Scientist: The target is DNA-3-methyladenine glycosylase II: MDGAEFAVRAVLGQQVSTAAARTHAARLVTAHGVPVEDPEGGLTHLFPAPQALAGLDPESLALPRTRRTTLTTLVAALADGTLRLGTDTDWERARAELSALPGFGPWTVEVIAMRALGDPDAFLPTDLGIRRAAERLGLPATPAALTARAADWRPWRAYAVQYLWTVDDHPINHLPA

The starting design is a 63-residue minibinder: MSRYRRKFIRLLKELKEARGSKEEKEFYKAFLKAILGSPHALKQFAESISEEDFKKIKREFGL

Predicted structure:
């Protein structure tokens, strides 16, 4: 998945159900996406580019005001090129630029680093789904103990995290890859 | 030996020596399989081991 698309979808999914996140994303795609022919897959549009989203009216979004600010700020930075989320992007620079945007906490930044930027060592020891999965597998389940165990998984901790999410059936598994 | 090769060999040994639950063994197997399918890992390993040795490791561990 394109890094800009993943970042937009991550903002739409903050603090809402998977179903609500899909509804928000579908509205953007229908309103601003590029029509396509896909009679067997049910796909009607491509996800809109940041430039297409940069002109949207924030008041047209069925989102809380803070989330609207987060989304419009993200889209503006992507559209004008000040934020780049390609697979060839410097991971530390991208993390710093994302963290500087309003509404981007450590969890969201690290998920984008993992899923959009492809950092193989991205790690989220405080994620409740990862901790539940670790407990089920007999691994240490406190953030500190899991972090200590995961030191042996460096520099590939993201692959362990993604497996743990499948064990827990984490909501992140229902976002596009 | 590169740092990444030593780390990977350590993980392979943990899989072979795993005396824990079936679930823990499946975790390490899935984890190692994901690493071996990774473009980053392939680049790092190509600098450290021959392609033939890489094939042998994958076969030995069912990967």
């Amino acid at each position: 998945m394109d890094g800009a698309e993943f970042a937009v979808r991550a903002v739409l999914g903050q603090q809402v159900s998977t179903a609500a996140a899909r509804t928000h994303a579908a509205r953007l795609v229908t309103a601003h996406g590029v029509p396509v022919e896909d009679p067997e897959g049910g796909l009607t549009h491509l996800f809109p580019a940041p430039q297409a989203l940069a002109g949207l009216d924030p008041e047209s979004l069925a989102l809380p005001r803070t989330r609207r600010t987060t989304l419009t700020t993200l889209v503006a930075a992507l559209a004008d090129g000040t934020l780049r989320l390609g697979t060839d992007t410097d991971w530390e620079r991208a993390r710093a630029e994302l963290s500087a945007l309003p509404g981007f906490g450590p969890w969201t930044v690290e998920v984008i680093a993992m899923r959009a930027l492809g950092d193989p060592d991205a790690f989220l020891p405080t994620d409740l789904g990862i901790r539940r999965a670790a407990e089920r597998l007999g691994l240490p389940a406190t953030p500190a103990a899991l972090t200590a165990r995961a030191a042996d998984w460096r520099p590939w901790r993201a692959y362990a995290v993604q497996y743990l999410w499948t064990v827990d059936d984490h909501p992140i598994n229902h976002l596009p890859a | 030996m590169s740092r990444y090769r030593r780390k990977f060999i350590r993980l392979l040994k943990e899989l072979k020596e795993a005396r824990g639950s079936k679930e823990e063994k499946e975790f390490y197997k899935a984890f190692l399989k994901a690493i071996l399918g990774s473009p980053h890992a392939l680049k790092q390993f190509a600098e450290s081991i021959s392609e033939e040795d890489f094939k042998k490791i994958k076969r030995e561990f069912g990967l």

What is the site like?

Colleague: The target offers aromatic side chains at Trp153, Trp156, Tyr159 and Tyr163, other nonpolar surface at Pro120, Leu137, Leu139, Ala160 and Leu164, and charges at Arg149 and Asp152. All structures and binding outcomes here are computed, not measured. Each step alters the best binder so far, the template.

Scientist: The start has no reliable placement on the target, so no contacts can be assigned. Does predicted binding survive Tyr28→Met and Gly37→Ser, both in helix 2?

Colleague: Yes, and it improves, so this becomes the template. Met28 grazes the target's Arg149 and Trp153, while Ser37 makes no lasting contact. Serine may steady the helix better than glycine, but neither replacement can be credited alone.

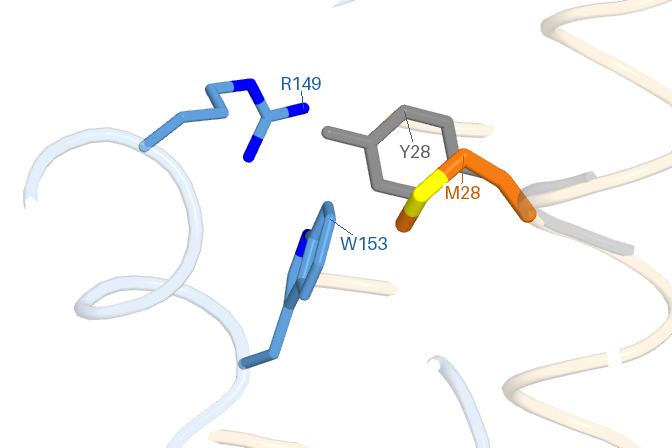
Tyr28→Met beside target Arg149 and Trp153, with the old side chain gray, the new one orange and target residues blue. Here and below, any dashes link polar atoms that lie close in one sampled model; the description keeps to bonds found in a majority of the models.

Scientist: Phe45 in helix 3 and Lys55 in helix 4 have no consistent target contacts. Do Phe45→Leu and Lys55→Arg make the binder stickier?

Colleague: Yes, it is predicted to be stickier, and both are kept. Leu45 rests against target Trp156, while Arg55 stays uninvolved. The binder's Ala41 also reaches Trp156, and its Glu14 forms a salt bridge with target Arg149. Leucine may let helix 3 settle closer, though its effect isn't isolated.

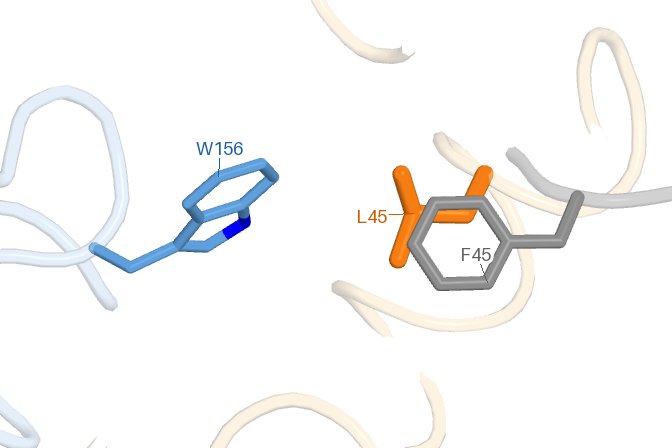
Phe45→Leu beside target Trp156.

Scientist: Leu45 touches Trp156, and Phe27 in helix 2 nestles among target Leu137, Leu139, Trp153, Ala160, Tyr163 and Leu164. True or false: relative to the template, Phe27→Glu with Leu45→Tyr would favor binding.

Colleague: False; the pair is predicted to disfavor it strongly, and the template stays. No reliable bound arrangement remains. Burying a charge in a greasy pocket is a likely cause, although the larger residue at 45 could contribute.

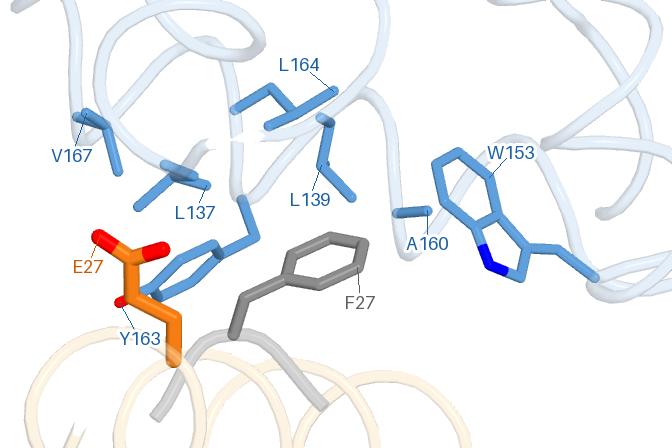
Phe27→Glu overlaid on the template's pose, among target Leu137, Trp153, Tyr163 and Leu164.

Scientist: Leu11 in helix 1 lies against target Trp156, and Glu24 in helix 2 brushes target Leu137, Leu139 and Arg149. Does binding survive Leu11→Ser and Glu24→Lys intact?

Colleague: No, predicted binding weakens greatly, and the binder's position becomes uncertain. Serine may give up nonpolar packing, and lysine may repel Arg149, but the two effects can't be separated.

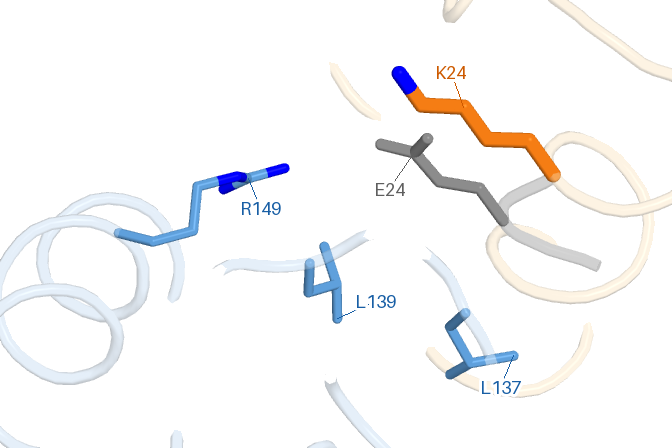
Glu24→Lys overlaid on the template's pose, near target Leu137, Leu139 and Arg149.

Scientist: Glu23 in helix 2 leans on target Leu137. Does Glu23→Asp make the binder stickier?

Colleague: No, it is modelled as about equally sticky, so Glu23 stays. Aspartate still meets Leu137, which suggests that a shorter acidic side chain serves just as well.

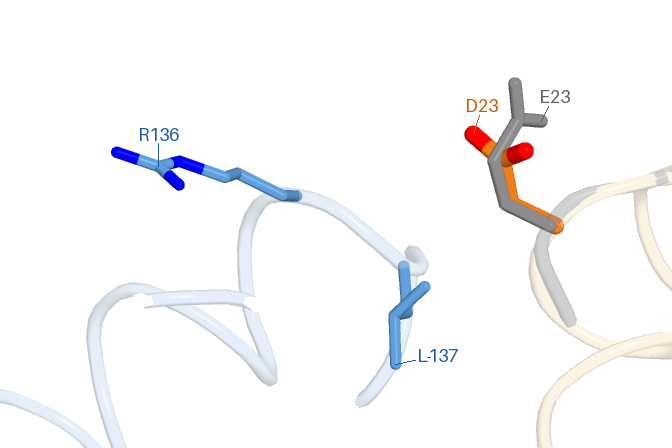
Glu23→Asp beside target Arg136 and Leu137.

Scientist: Phe8 in helix 1 contacts target Trp156, while Phe31 in helix 2 sits against target Trp153, Trp156, Tyr159 and Ala160. True or false: Phe8→Leu with Phe31→Tyr would favor binding.

Colleague: False; it is expected to disfavor binding. Tyr31 keeps those neighbors and hydrogen-bonds to the Trp153 backbone, but Leu8 hardly reaches Trp156. The binder's Leu11 loses Trp156, its Glu14 loses the salt bridge, and its Lys7 shifts a hydrogen bond from the backbone of target Ala151 to that of Arg154. Either replacement might have unseated helix 1.

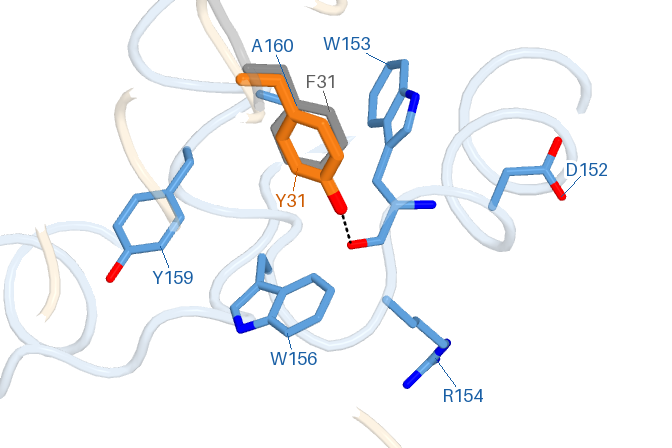
Phe31→Tyr among target Trp153, Trp156, Tyr159 and Ala160.

Scientist: Ala34 in helix 2 lies against target Tyr159. Does binding survive Ala34→Trp intact?

Colleague: No, computed binding weakens sharply, and no convincing complex emerges. The bulky indole probably can't fit where the helix passes so close to the target.

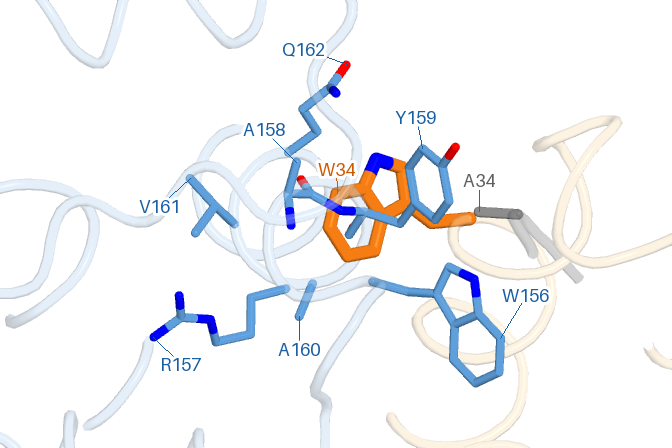
Ala34→Trp overlaid on the template's pose, near target Trp156, Tyr159 and Gln162.

Scientist: Back to Glu23, beside target Leu137. Does Glu23→Tyr make the binder stickier?

Colleague: No, it is predicted to be less sticky, with no dependable placement. Since aspartate is tolerated, this position may prefer an acidic or less bulky side chain, though the contacts don't settle why.

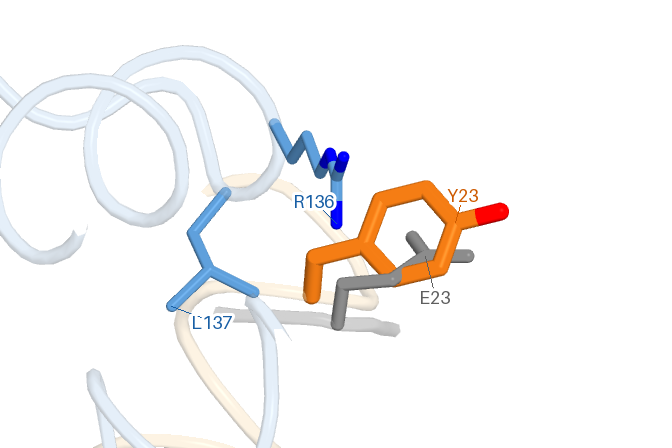
Glu23→Tyr beside target Arg136 and Leu137.

Scientist: Ala34 presents its methyl group to target Tyr159. True or false: Ala34→Tyr would favor binding.

Colleague: False; it is predicted to disfavor binding, even though Tyr34 touches target Gln162 and Tyr163 as well as Tyr159. As with tryptophan, crowding is the likely cost. Extra contacts need not mean a better fit.

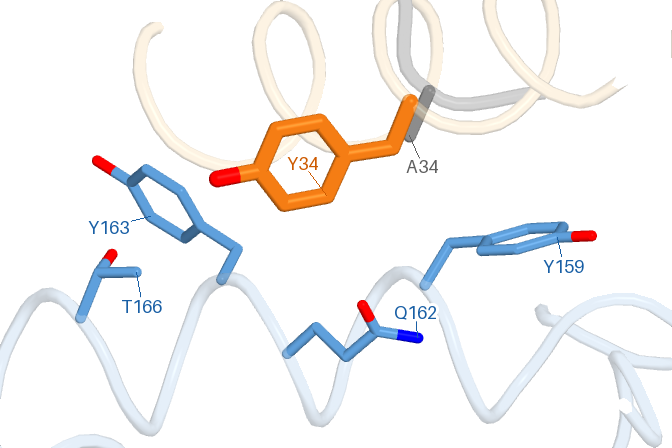
Ala34→Tyr beside target Tyr159, Gln162 and Tyr163.

Scientist: Glu24 skims target Leu137, Leu139 and Arg149. Does binding survive Glu24→Gln intact?

Colleague: Yes, and predicted binding improves, so Gln24 enters the template. It hydrogen-bonds to the backbone of target Leu137 and Gly138 and rests on Leu139. An amide can donate hydrogen bonds where a carboxylate cannot, and a neutral group is probably easier to tuck against these leucines.

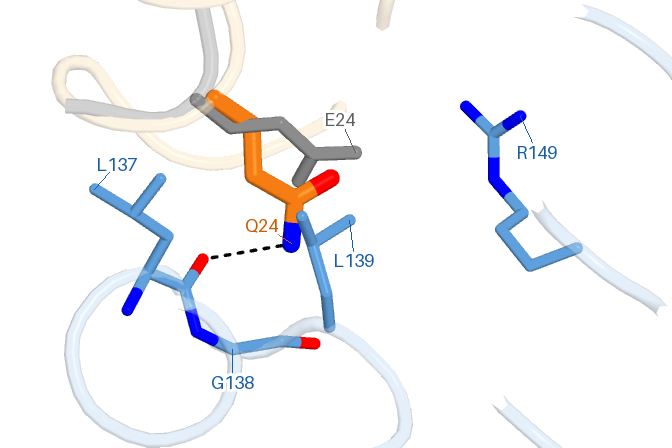
Glu24→Gln beside target Leu137, Gly138 and Leu139.

Scientist: Gln24 now holds that backbone, and Phe27 occupies the pocket around target Trp153 and Tyr163. Do Gln24→Tyr and Phe27→Tyr make the binder stickier?

Colleague: No, it is modelled as far less sticky and has no clear seat on the target. A hydroxyl may be unwelcome in the nonpolar pocket, or a ring too large at 24, or both.

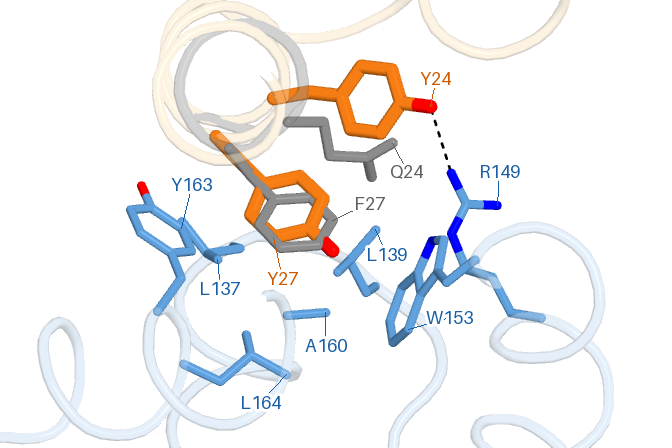
Phe27→Tyr and Gln24→Tyr among target Leu137, Leu139, Trp153 and Tyr163.

Scientist: His40 in helix 3 rests on target Pro120. True or false: His40→Gln would favor binding.

Colleague: False; it is expected to disfavor binding heavily, and the complex is no longer well defined. Histidine's flat ring may fit against proline better than a flexible amide, though that contact hardly explains so large a loss.

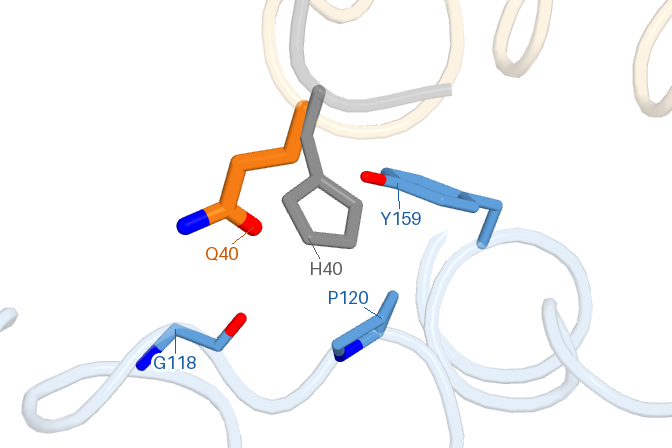
His40→Gln near target Gly118, Pro120 and Tyr159.

Scientist: With Gln24 on the target's Leu137 to Leu139 stretch and His40 on its Pro120, does binding survive Gln24→Glu and His40→Arg intact?

Colleague: No, predicted binding falls steeply. Glu24 touches Leu139 but lacks the backbone hydrogen bonds. Arg40 meets target Trp91 and Pro120 and hydrogen-bonds to the Gly118 backbone, while binder Ala41 loses target Trp156. Undoing the gain at 24 probably costs something, and arginine may also displace helix 3.

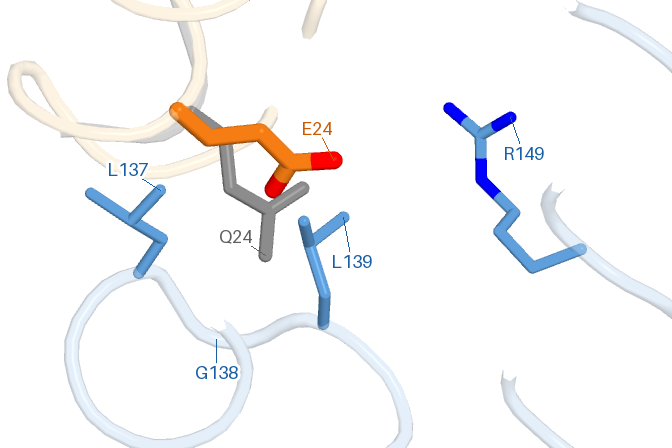
Gln24→Glu beside target Leu137, Gly138 and Leu139.

Scientist: Phe27 contacts the target's pocket leucines, Trp153, Ala160 and Tyr163. Does Phe27→Thr alone make the binder stickier?

Colleague: No, it is predicted to be much less sticky, with no trustworthy placement. This step isolates position 27. Threonine presumably leaves the pocket largely empty, and its branched side chain also suits helices poorly.

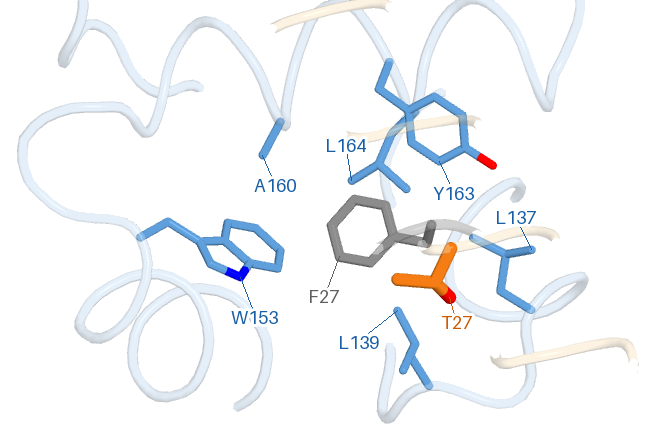
Phe27→Thr among target Leu137, Trp153, Ala160 and Tyr163.

Scientist: Gln44 in helix 3 hydrogen-bonds to target Trp156. True or false: Gln44→Trp would favor binding.

Colleague: False; computed binding is weaker. Trp44 lies against Trp156, but the hydrogen bond is gone, and the binder's Ala41 and Leu45 both lose hold of that residue. The large ring seems to push its neighbors away.

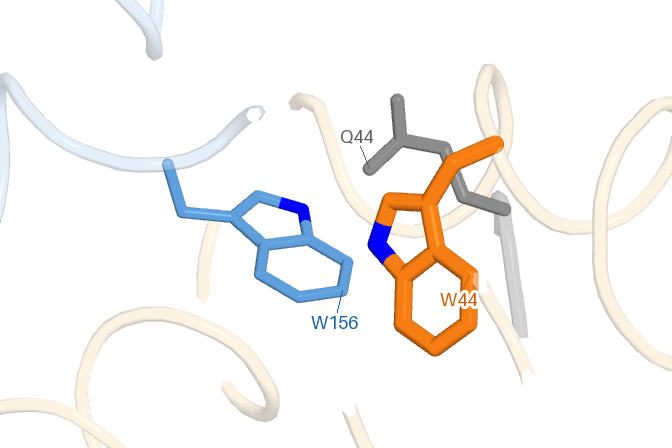
Gln44→Trp beside target Trp156.

Scientist: In the current template, Met28 makes no persistent target contact. Does binding survive Met28→Tyr, a return to the starting residue?

Colleague: Yes, and it is predicted to improve, so Tyr28 joins the template. It hydrogen-bonds to target Arg149, and binder Arg10 gains packing and a salt bridge with target Asp152. Tyrosine probably supplies a polar partner that methionine cannot. The first step's gain may therefore have come from Ser37, or later replacements may have changed what suits position 28.

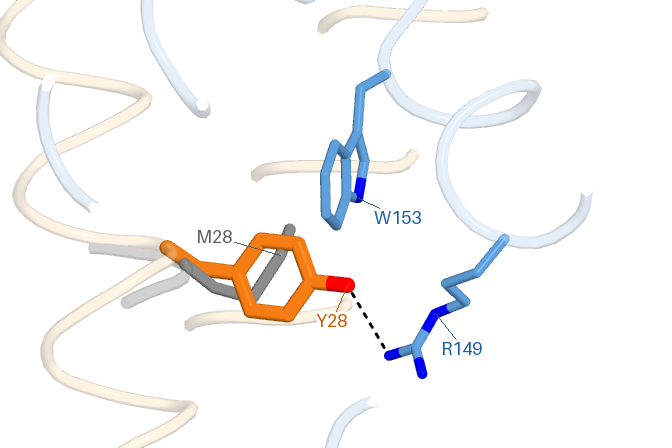
Met28→Tyr beside target Arg149 and Trp153.

Scientist: Gln24 still bonds to the backbone of target Leu137 and Gly138. Does Gln24→Leu make the binder stickier?

Colleague: No, it is modelled as about equally sticky, and Gln24 stays. Leucine trades those hydrogen bonds for packing against target Leu139. The bonds thus appear replaceable, and glutamine's advantage over glutamate may owe much to removing the charge.

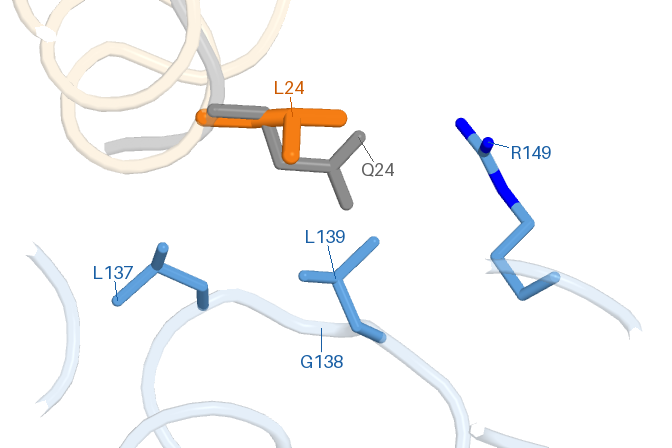
Gln24→Leu beside target Leu137, Gly138 and Leu139.

Scientist: Phe8 lies against target Trp156. True or false: Phe8→Met would favor binding.

Colleague: False; it is predicted to disfavor binding strongly. Met8 only grazes Trp156, as Leu8 does in the earlier pair. Being nonpolar seems insufficient here, and the ring's shape and reach probably matter.

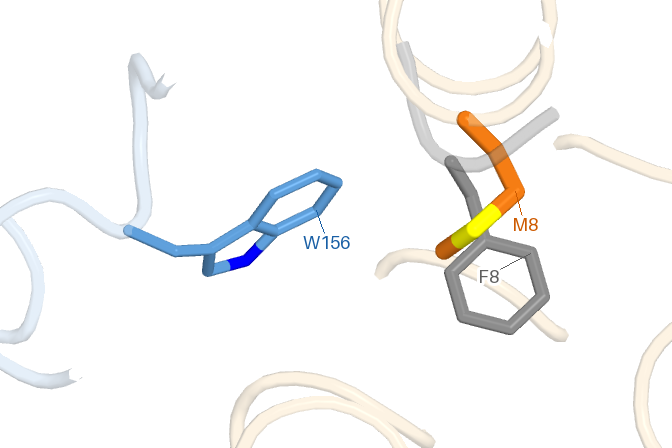
Phe8→Met beside target Trp156.

Scientist: Phe27 now sits among target Leu137, Trp153, Ala160, Tyr163 and Leu164. Does binding survive Phe27→Trp intact?

Colleague: No, predicted binding weakens greatly. Trp27 keeps those contacts, adds target Leu139 and hydrogen-bonds to the Ala160 backbone, while binder Glu23 gains a salt bridge with target Arg136. However, the binder's Arg10 loses its packing against Asp152, and its Gln24 loses the bond to Gly138. The larger ring may shift the binder, though the contacts alone don't explain the size of the drop.

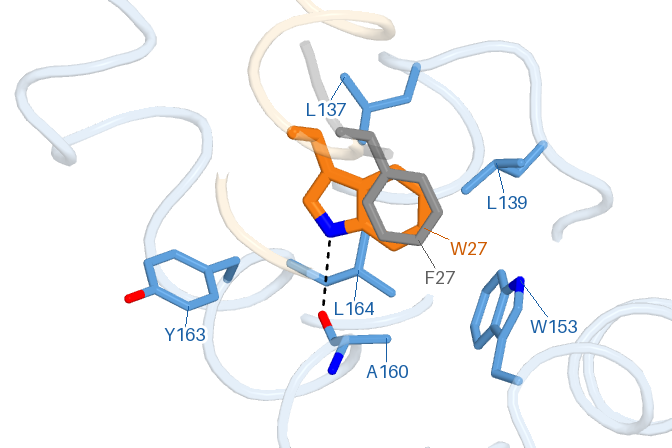
Phe27→Trp among target Leu137, Leu139, Trp153, Ala160, Tyr163 and Leu164.

Scientist: Which design comes out best overall?

Colleague: The template with Tyr28 restored: MSRYRRKFIRLLKELKEARGSKEQKEFYKAFLKAILSSPHALKQLAESISEEDFRKIKREFGL

It carries Glu24→Gln, Gly37→Ser, Phe45→Leu and Lys55→Arg. Its predicted binding is far better than the start's, and its interface is modelled with confidence.

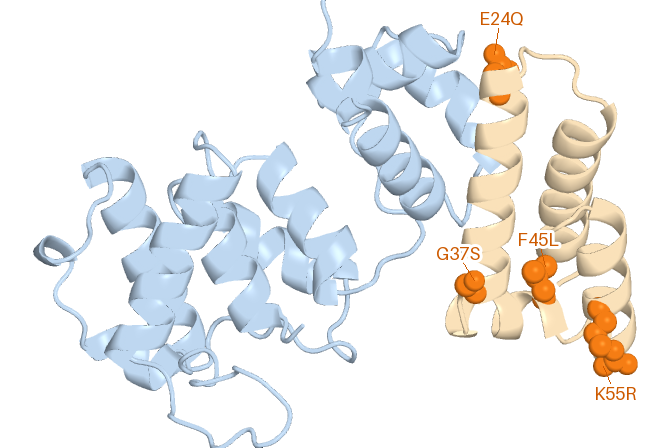
The final complex, with the target pale blue, the binder pale orange and side chains that differ from the start as orange spheres.

Scientist: So what does this target want from a binder?

Colleague: The predictions favor phenylalanine at binder position 27, in the target's nonpolar pocket, and at 8, against target Trp156. The binder's Tyr4, Lys7, Leu11, Phe31, Ile35, Ala41 and Leu45 also surround that tryptophan, and Gln44 hydrogen-bonds to it, though most of these are not tested individually.

Around that core, they favor a small residue at 34, histidine at 40, an acidic residue at 23, neutral glutamine or leucine at 24, and tyrosine at 28 facing target Arg149. They argue against shrinking or enlarging Phe27, removing the ring at 8, and putting bulky aromatics at 23, 34 or 44, even where a larger side chain touches more of the target.